# Mutating a minibinder against BH1714

The target is BH1714, a protein from Halalkalibacterium halodurans, or possibly one domain of it.

Target sequence: MTVREHFFNMLEKVDQTLSEVEEQFEDGLRVGAYDDVAYHEAQLRLEQLNQELEGIVKSATPEQKEELERAVRQIRQLENRMILKR

Starting binder, 78 residues: MSKEEKIANEFRDFIIMGIKRLYPGPDKEEKIEKAKKITDLEELKEFFKEVVKELKNPKLYKPIGERYLERLKEVLGQ

A model of the two together, with the target as the first chain:
């Protein structure tokens, strides 16, 4: 697997993770209860993803770095929304 | 409930989840009960620093917990 393939795989992982976490959180809010276990597991997944992205930022091209920064902002925005709406 | 109390409650729950998932020792329930009794945020931070050393993945869990605490302070502390 090339460095370029790894970069794209990481972005795909971000998109997949954000979609899964957001859907589960919004579904939980809709039915009136989002349990503590699921909430903290989701926050853990998002922080792990941020750590993985930060690990590749220093080796990224300028174009790749822009994409990574956007991904980090998306993760942060979801983390913050979950804290506020919980 | 005060902002600091909300931050402490959220961080305590995170620490307890880390113990449940990653602590391999036979005194897991004792550590969970100890964490539940801590009300002060600074005490929780010190407890986390010590308990994380005993978890299966301390290199991973320590920075994640530190970042989560920063997020809690940023979001709930305003």

The site is largely helical. Binder helix 1 meets target V37, H40, E41 and L44, while helix 4 runs from target L44 and E47 across to E79, I83 and L84. Target R86 sits in a nearby loop.

All structures and binding outcomes here are model predictions, with no experiment behind them. Each mutant is built on the incumbent, the best design so far, and compared with it. Mutated positions always belong to the binder.

## P63G and R71L

On helix 4, P63 grazes target Q51, and R71 forms a salt bridge with target E79 near the like-charged target R76. The mutant is predicted to bind much more weakly and has no reliable pose. This starting interface may depend on the bridge, though glycine could also loosen the helix.

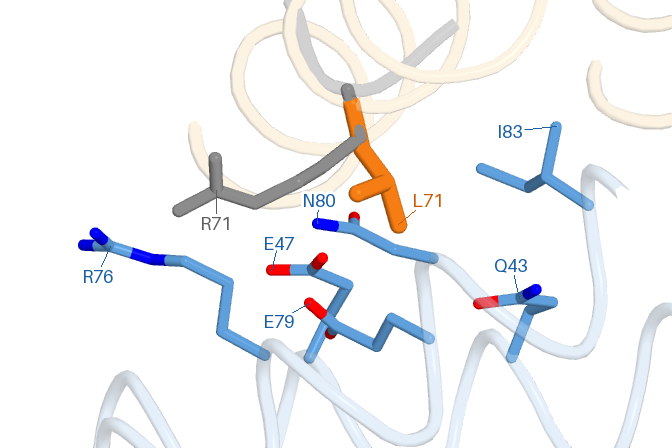
R71L overlaid on the incumbent's pose near target R76, E79 and I83, with the old side chain gray, the new one orange and target residues blue. Each close-up shows one of several predicted models, with close polar atoms joined by dashes; a bond that most other predictions lack is treated as absent in the text.

## E66K, V75I and L76F

E66 makes no lasting contact, V75 rests on target N80, I83 and L84, and L76 touches target I83. The mutant is inferior by the score, with uncertain placement. Larger side chains may crowd this patch.

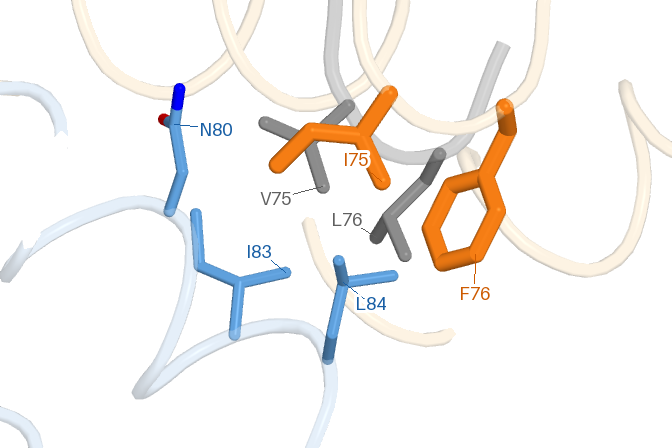
V75I and L76F beside target N80, I83 and L84.

## Y61F and I64M

Both helix 4 residues touch target L44, and I64 also reaches target E47 and Q48. Predicted binding weakens. No dependable pose emerges, so contacts cannot explain the loss.

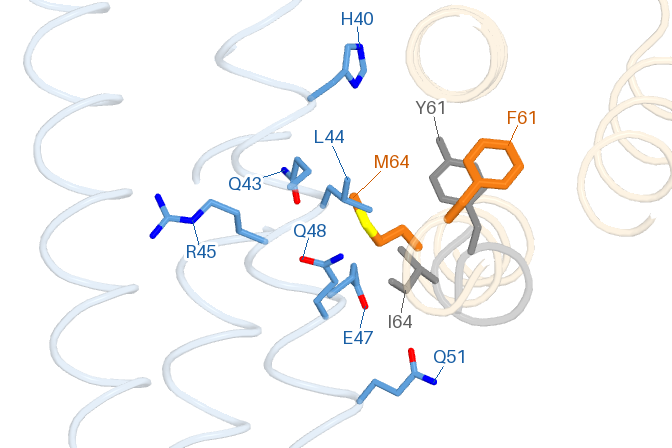
Y61F and I64M overlaid on the incumbent's pose near target L44, E47 and Q48.

## E10Y and R71E

E10 on helix 1 pairs with target R86, and R71 with target E79. The mutant is far inferior by the score and cannot be placed with confidence. Both bridges are removed, and glutamate would probably repel target E79.

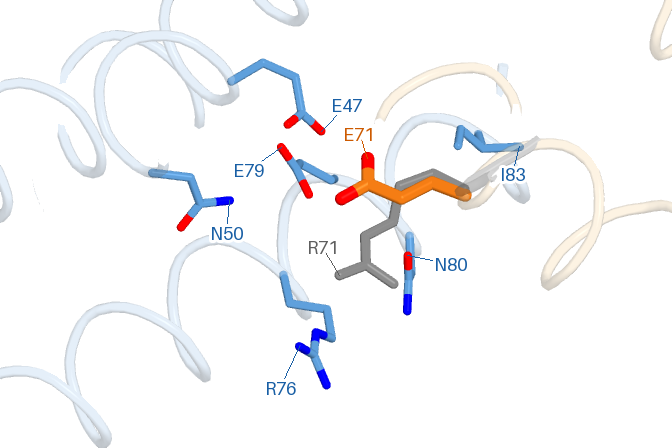
R71E overlaid on the incumbent's pose near target R76 and E79.

## P63S, R67Y and Y68N

P63 skims target Q51, R67 bridges to target E54, and Y68 lies against target H40 and Q43. Much weaker binding is predicted, with no settled pose. Losing both a charge pair and an aromatic surface is a plausible cause.

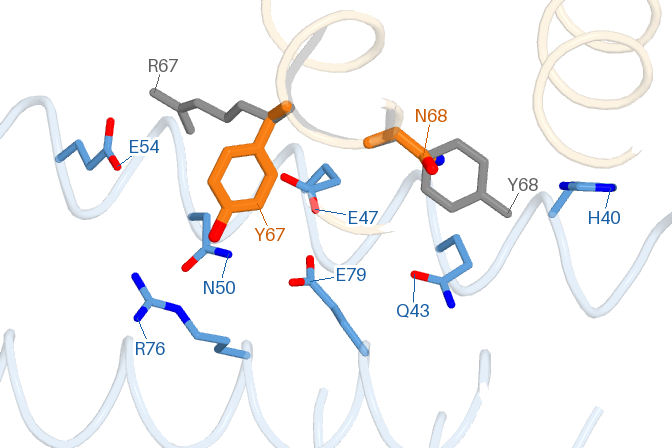
R67Y and Y68N overlaid on the incumbent's pose near target H40, Q43 and E54.

## E10N, I64M and R71L

E10 and R71 bridge to target R86 and E79, while I64 covers target L44, E47 and Q48. By the score, the mutant is far inferior. Its pose is unresolved, perhaps because too little else anchors this design without the bridges.

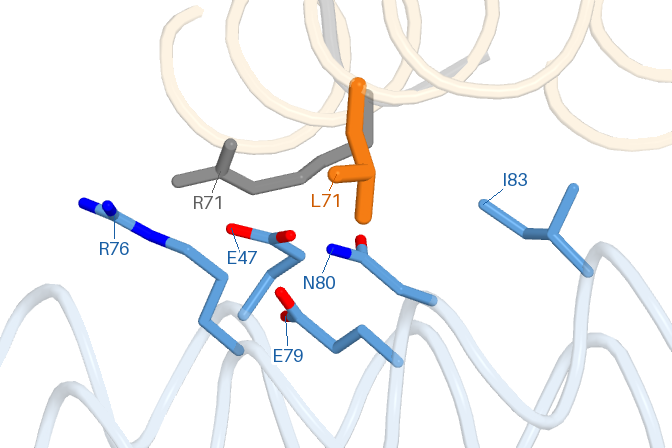
R71L overlaid on the incumbent's pose near target E79, N80 and I83.

## L60S and R71E

L60 on helix 4 brushes target Q48 and Q51, and R71 pairs with target E79. The mutant is predicted to bind far more weakly and finds no convincing pose. Acid facing acid is again a suspect.

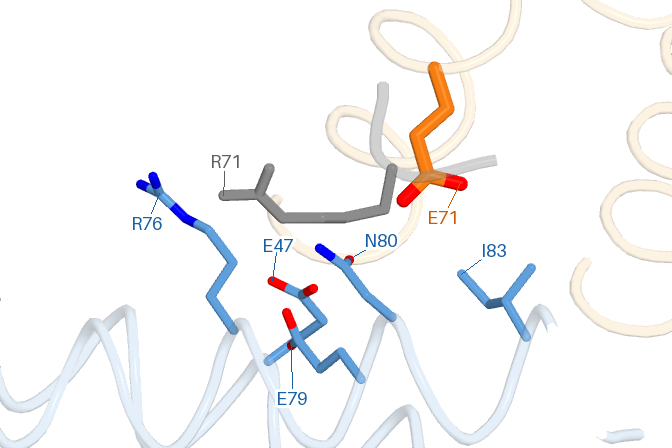
R71E overlaid on the incumbent's pose near target E47, R76 and E79.

## P63N and R67L

P63 lies at the edge of target Q51, and R67 pairs with target E54. Predicted binding is much weaker, and placement is uncertain. Leucine cannot pair with an acid, which may account for the drop.

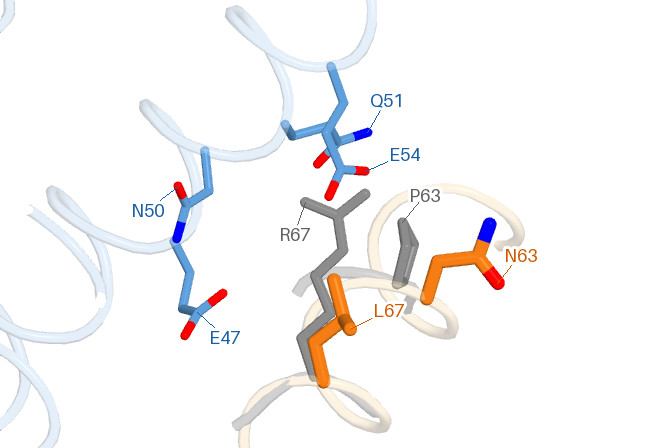
P63N and R67L overlaid on the incumbent's pose near target Q51 and E54.

## D13S, M17F and P63G

On helix 1, D13 touches target H40 close to the like-charged target D36, and M17 rests on target V37. P63 grazes target Q51. The mutant is predicted to bind much more tightly and becomes the incumbent.

S13 hydrogen-bonds to target H40, as does the binder's F14 backbone. F17 spreads over target V37, H40 and E41, while G63 makes no lasting contact. Some packing by binder R21, Y61 and I64 is lost. Relieved repulsion and broader ring packing probably outweigh that, though no mutation is tested alone.

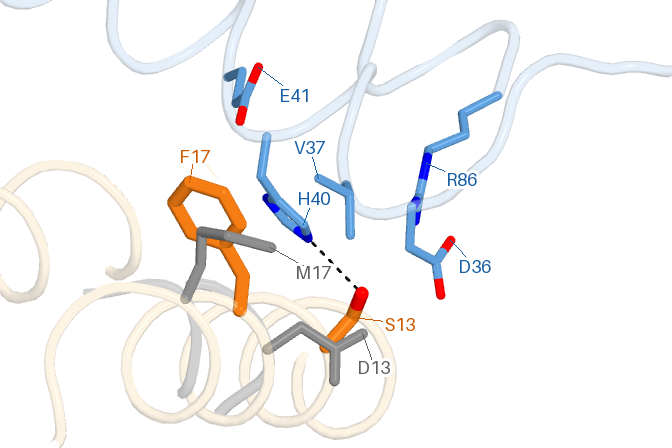
D13S and M17F beside target D36, V37, H40 and E41.

## Y61F and I64M

In the new incumbent, Y61 has no stable target contact, and I64 touches target L44. The mutant is superior by the score, and both mutations are carried forward.

F61 stays off the target and M64 keeps target L44, which binder F17 now also reaches. Packing may have readjusted around that leucine. The same pair hurt the starting design, so its effect depends on the background.

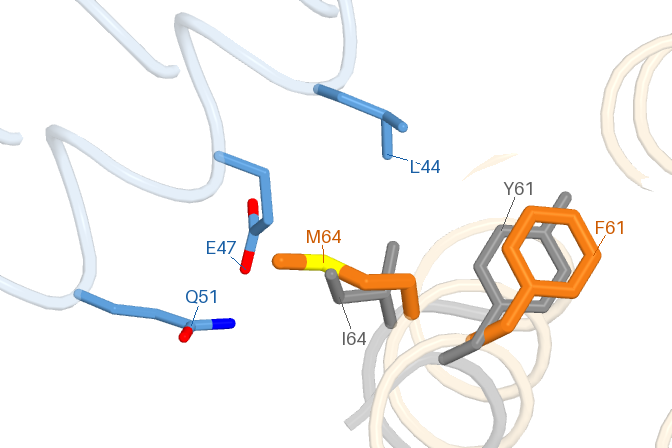
Y61F and I64M near target L44, E47 and Q51.

## E10K, K20Q and L76M

E10 bridges to target R86, K20 on helix 1 brushes target V37, and L76 touches target I83. Far weaker binding is predicted.

K10 pairs with target D36 but sits near positive target R86, while Q20 and M76 make no lasting contact. The pose shifts, giving binder N57 and L60 new contacts, but both hydrogen bonds to target H40 vanish, as does F17's contact with target V37. Those losses probably dominate.

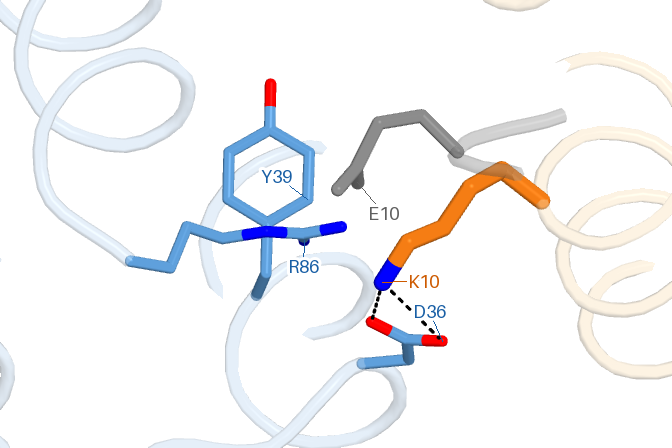
E10K beside target D36, Y39 and R86.

## R67H and Y68F

R67 now bridges to target E47, and Y68 lies against target H40, Q43 and I83. The mutant is inferior by the score.

H67 touches and hydrogen-bonds to target E47, likely a poorer partner for an acid than arginine. F68 loses target I83, and binder R71 loses packing against target E79.

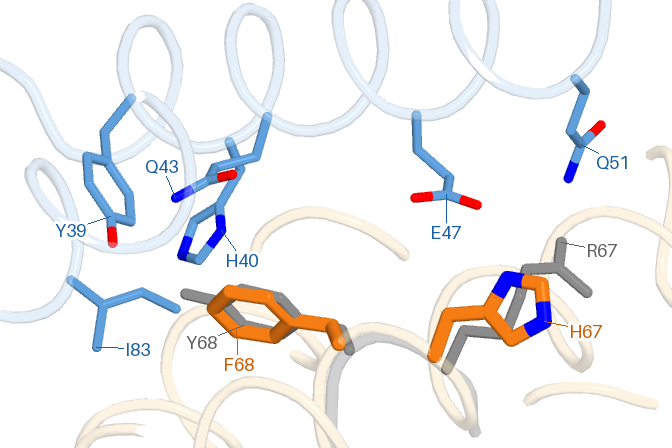
R67H and Y68F near target H40, Q43, E47 and I83.

## F17L and K20V

F17 spans target V37, H40, E41 and L44, while K20 skims V37. The mutant is predicted to bind much more weakly.

L17 retains only target H40 and E41, and V20 has no stable contact. Binder E10 replaces S13 and F14 in hydrogen-bonding to target H40, but approaches acidic target D36. Leucine seems too small to replace the ring.

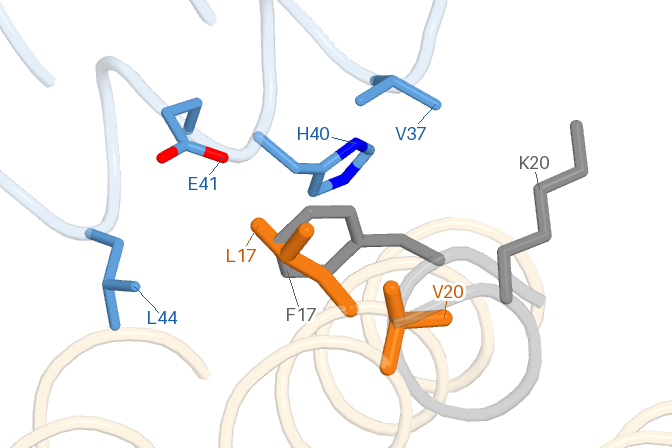
F17L and K20V near target V37, H40, E41 and L44.

## E10I and R71W

E10 pairs with target R86. R71 pairs with target E79 and also lies against target R76 and I83. By the score, this mutant is far inferior.

I10 touches target R86, and W71 covers target E79 and I83. Binder Y68 gains a hydrogen bond to target H40 but leaves Q43. Greasy contact with the same charged partners apparently does not repay two lost bridges.

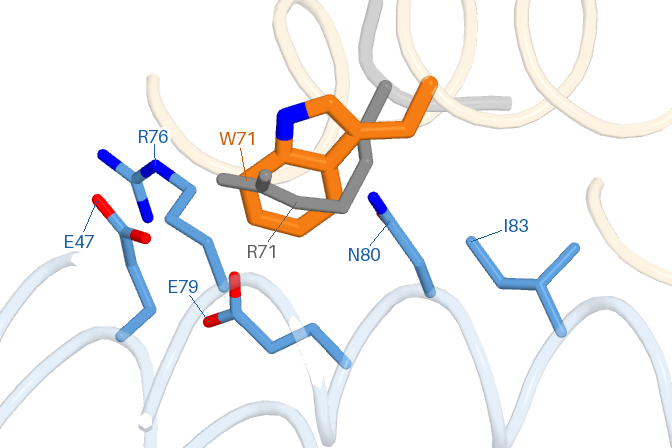
R71W beside target R76, E79 and I83.

## F14Y, R67M and Y68L

F14 touches target H40 and bonds to it through the backbone, R67 pairs with target E47, and Y68 contacts target H40, Q43 and I83. Predicted binding is far weaker, with no reliable pose. Disturbing two rings around target H40 while removing a bridge may be too much.

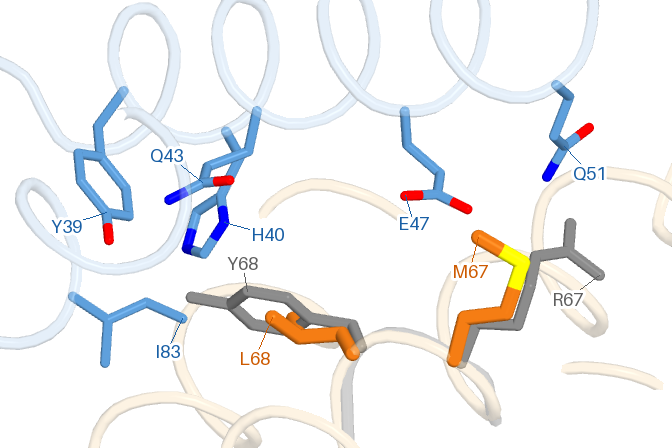
R67M and Y68L overlaid on the incumbent's pose near target H40, Q43 and E47.

## F17G and R71E

F17 covers the patch from target V37 to L44, and R71 bridges to target E79. The mutant is far inferior by the score, and its pose is unresolved. Glycine strips away the packing surface, and glutamate likely adds repulsion.

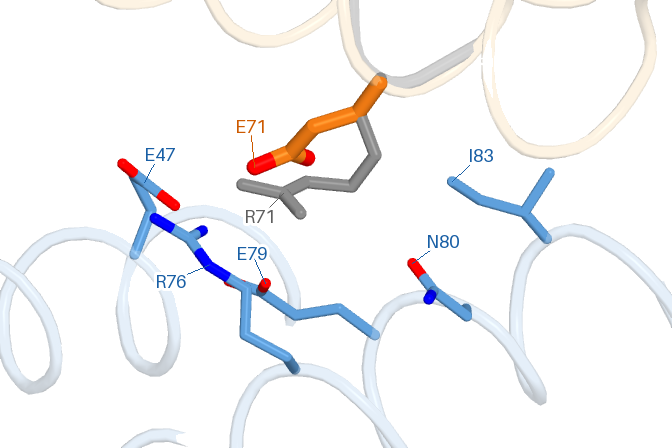
R71E overlaid on the incumbent's pose near target R76, E79 and I83.

## S13F, F17V and V75I

S13 hydrogen-bonds to target H40, F17 spans target V37 to L44, and V75 rests on target N80, I83 and L84. Much weaker binding is predicted.

F13 touches target D36 and H40 but cannot make serine's bond. V17 loses target V37 and L44, and binder F14 gives up target H40, which bonds to binder E10 instead. I75 keeps valine's partners, so the damage probably lies in helix 1.

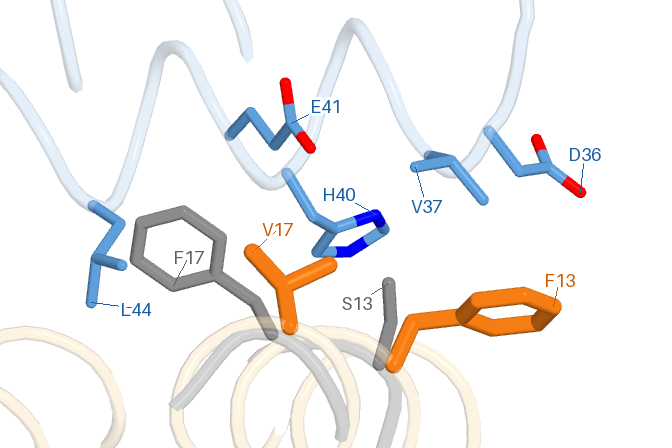
S13F and F17V near target D36, V37, H40 and L44, with the old binder overlaid on the new pose.

## S13A, R71E and L76F

S13 bonds to target H40, R71 pairs with target E79, and L76 touches target I83. The mutant is predicted to bind far more weakly and cannot be reliably placed. The missing hydroxyl and reversed charge could both contribute.

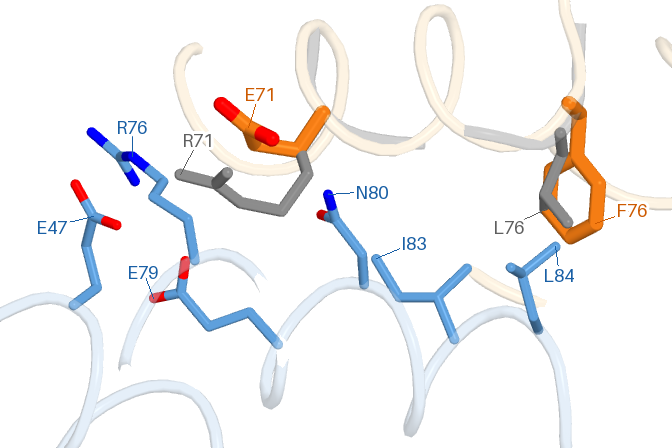
R71E and L76F overlaid on the incumbent's pose near target E79, I83 and L84.

## E10N and R71L

E10 bridges to target R86, and R71 bridges to target E79 beside positive target R76. The mutant is predicted to bind more tightly and becomes the incumbent.

The pose shifts. N10 hydrogen-bonds to the backbone of target I83, and L71 settles on target N80, I83 and L84. Binder K3 and I7 join this patch, and R67 takes over the bridge to target E79. Binder Y68, L72 and V75 each lose contacts. Both mutations appeared in a losing mutant of the starting design, so the improved hold around target H40 may be what permits this rearrangement.

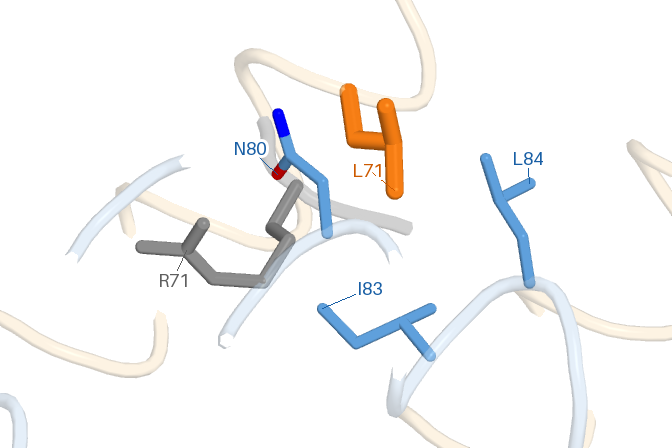
R71L beside target N80, I83 and L84, with the old binder overlaid on the new pose.

## The resulting design

The best design carries E10N, D13S, M17F, Y61F, P63G, I64M and R71L. It is predicted to bind much more tightly than the start, with a confidently modelled interface.

Final sequence: MSKEEKIANNFRSFIIFGIKRLYPGPDKEEKIEKAKKITDLEELKEFFKEVVKELKNPKLFKGMGERYLELLKEVLGQ

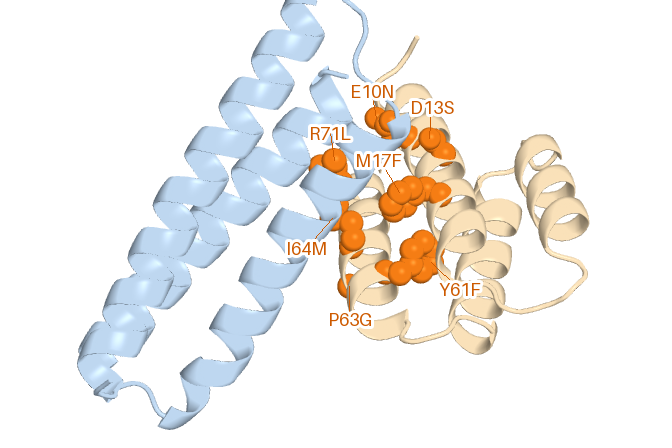
The final complex, with the target pale blue, the binder pale orange and side chains that differ from the start as orange spheres.

## What the predictions favor

Around target H40, the predictions favor a small, neutral hydrogen-bonding side chain at binder position 13, with phenylalanines at 14 and 17. The ring at 17 spans target V37 to L44, and binder L60 and M64 add nonpolar cover on target L44.

Target I83 and L84 form a second patch, suited to nonpolar binder I7 and L71, with Y68 against I83 and N10 bonding to its backbone. Binder arginines at 21 and 67 pair with target E41 and E79.

The predictions disfavor glutamate at binder 71, smaller side chains at 17, replacement of R67 or Y68, and extra bulk at 75 or 76. Each came with other mutations, so individual blame remains an inference. Giving up the salt bridges at binder 10 and 71 is favored only with the asparagine and leucine pair, and only in the design already improved around target H40 and L44.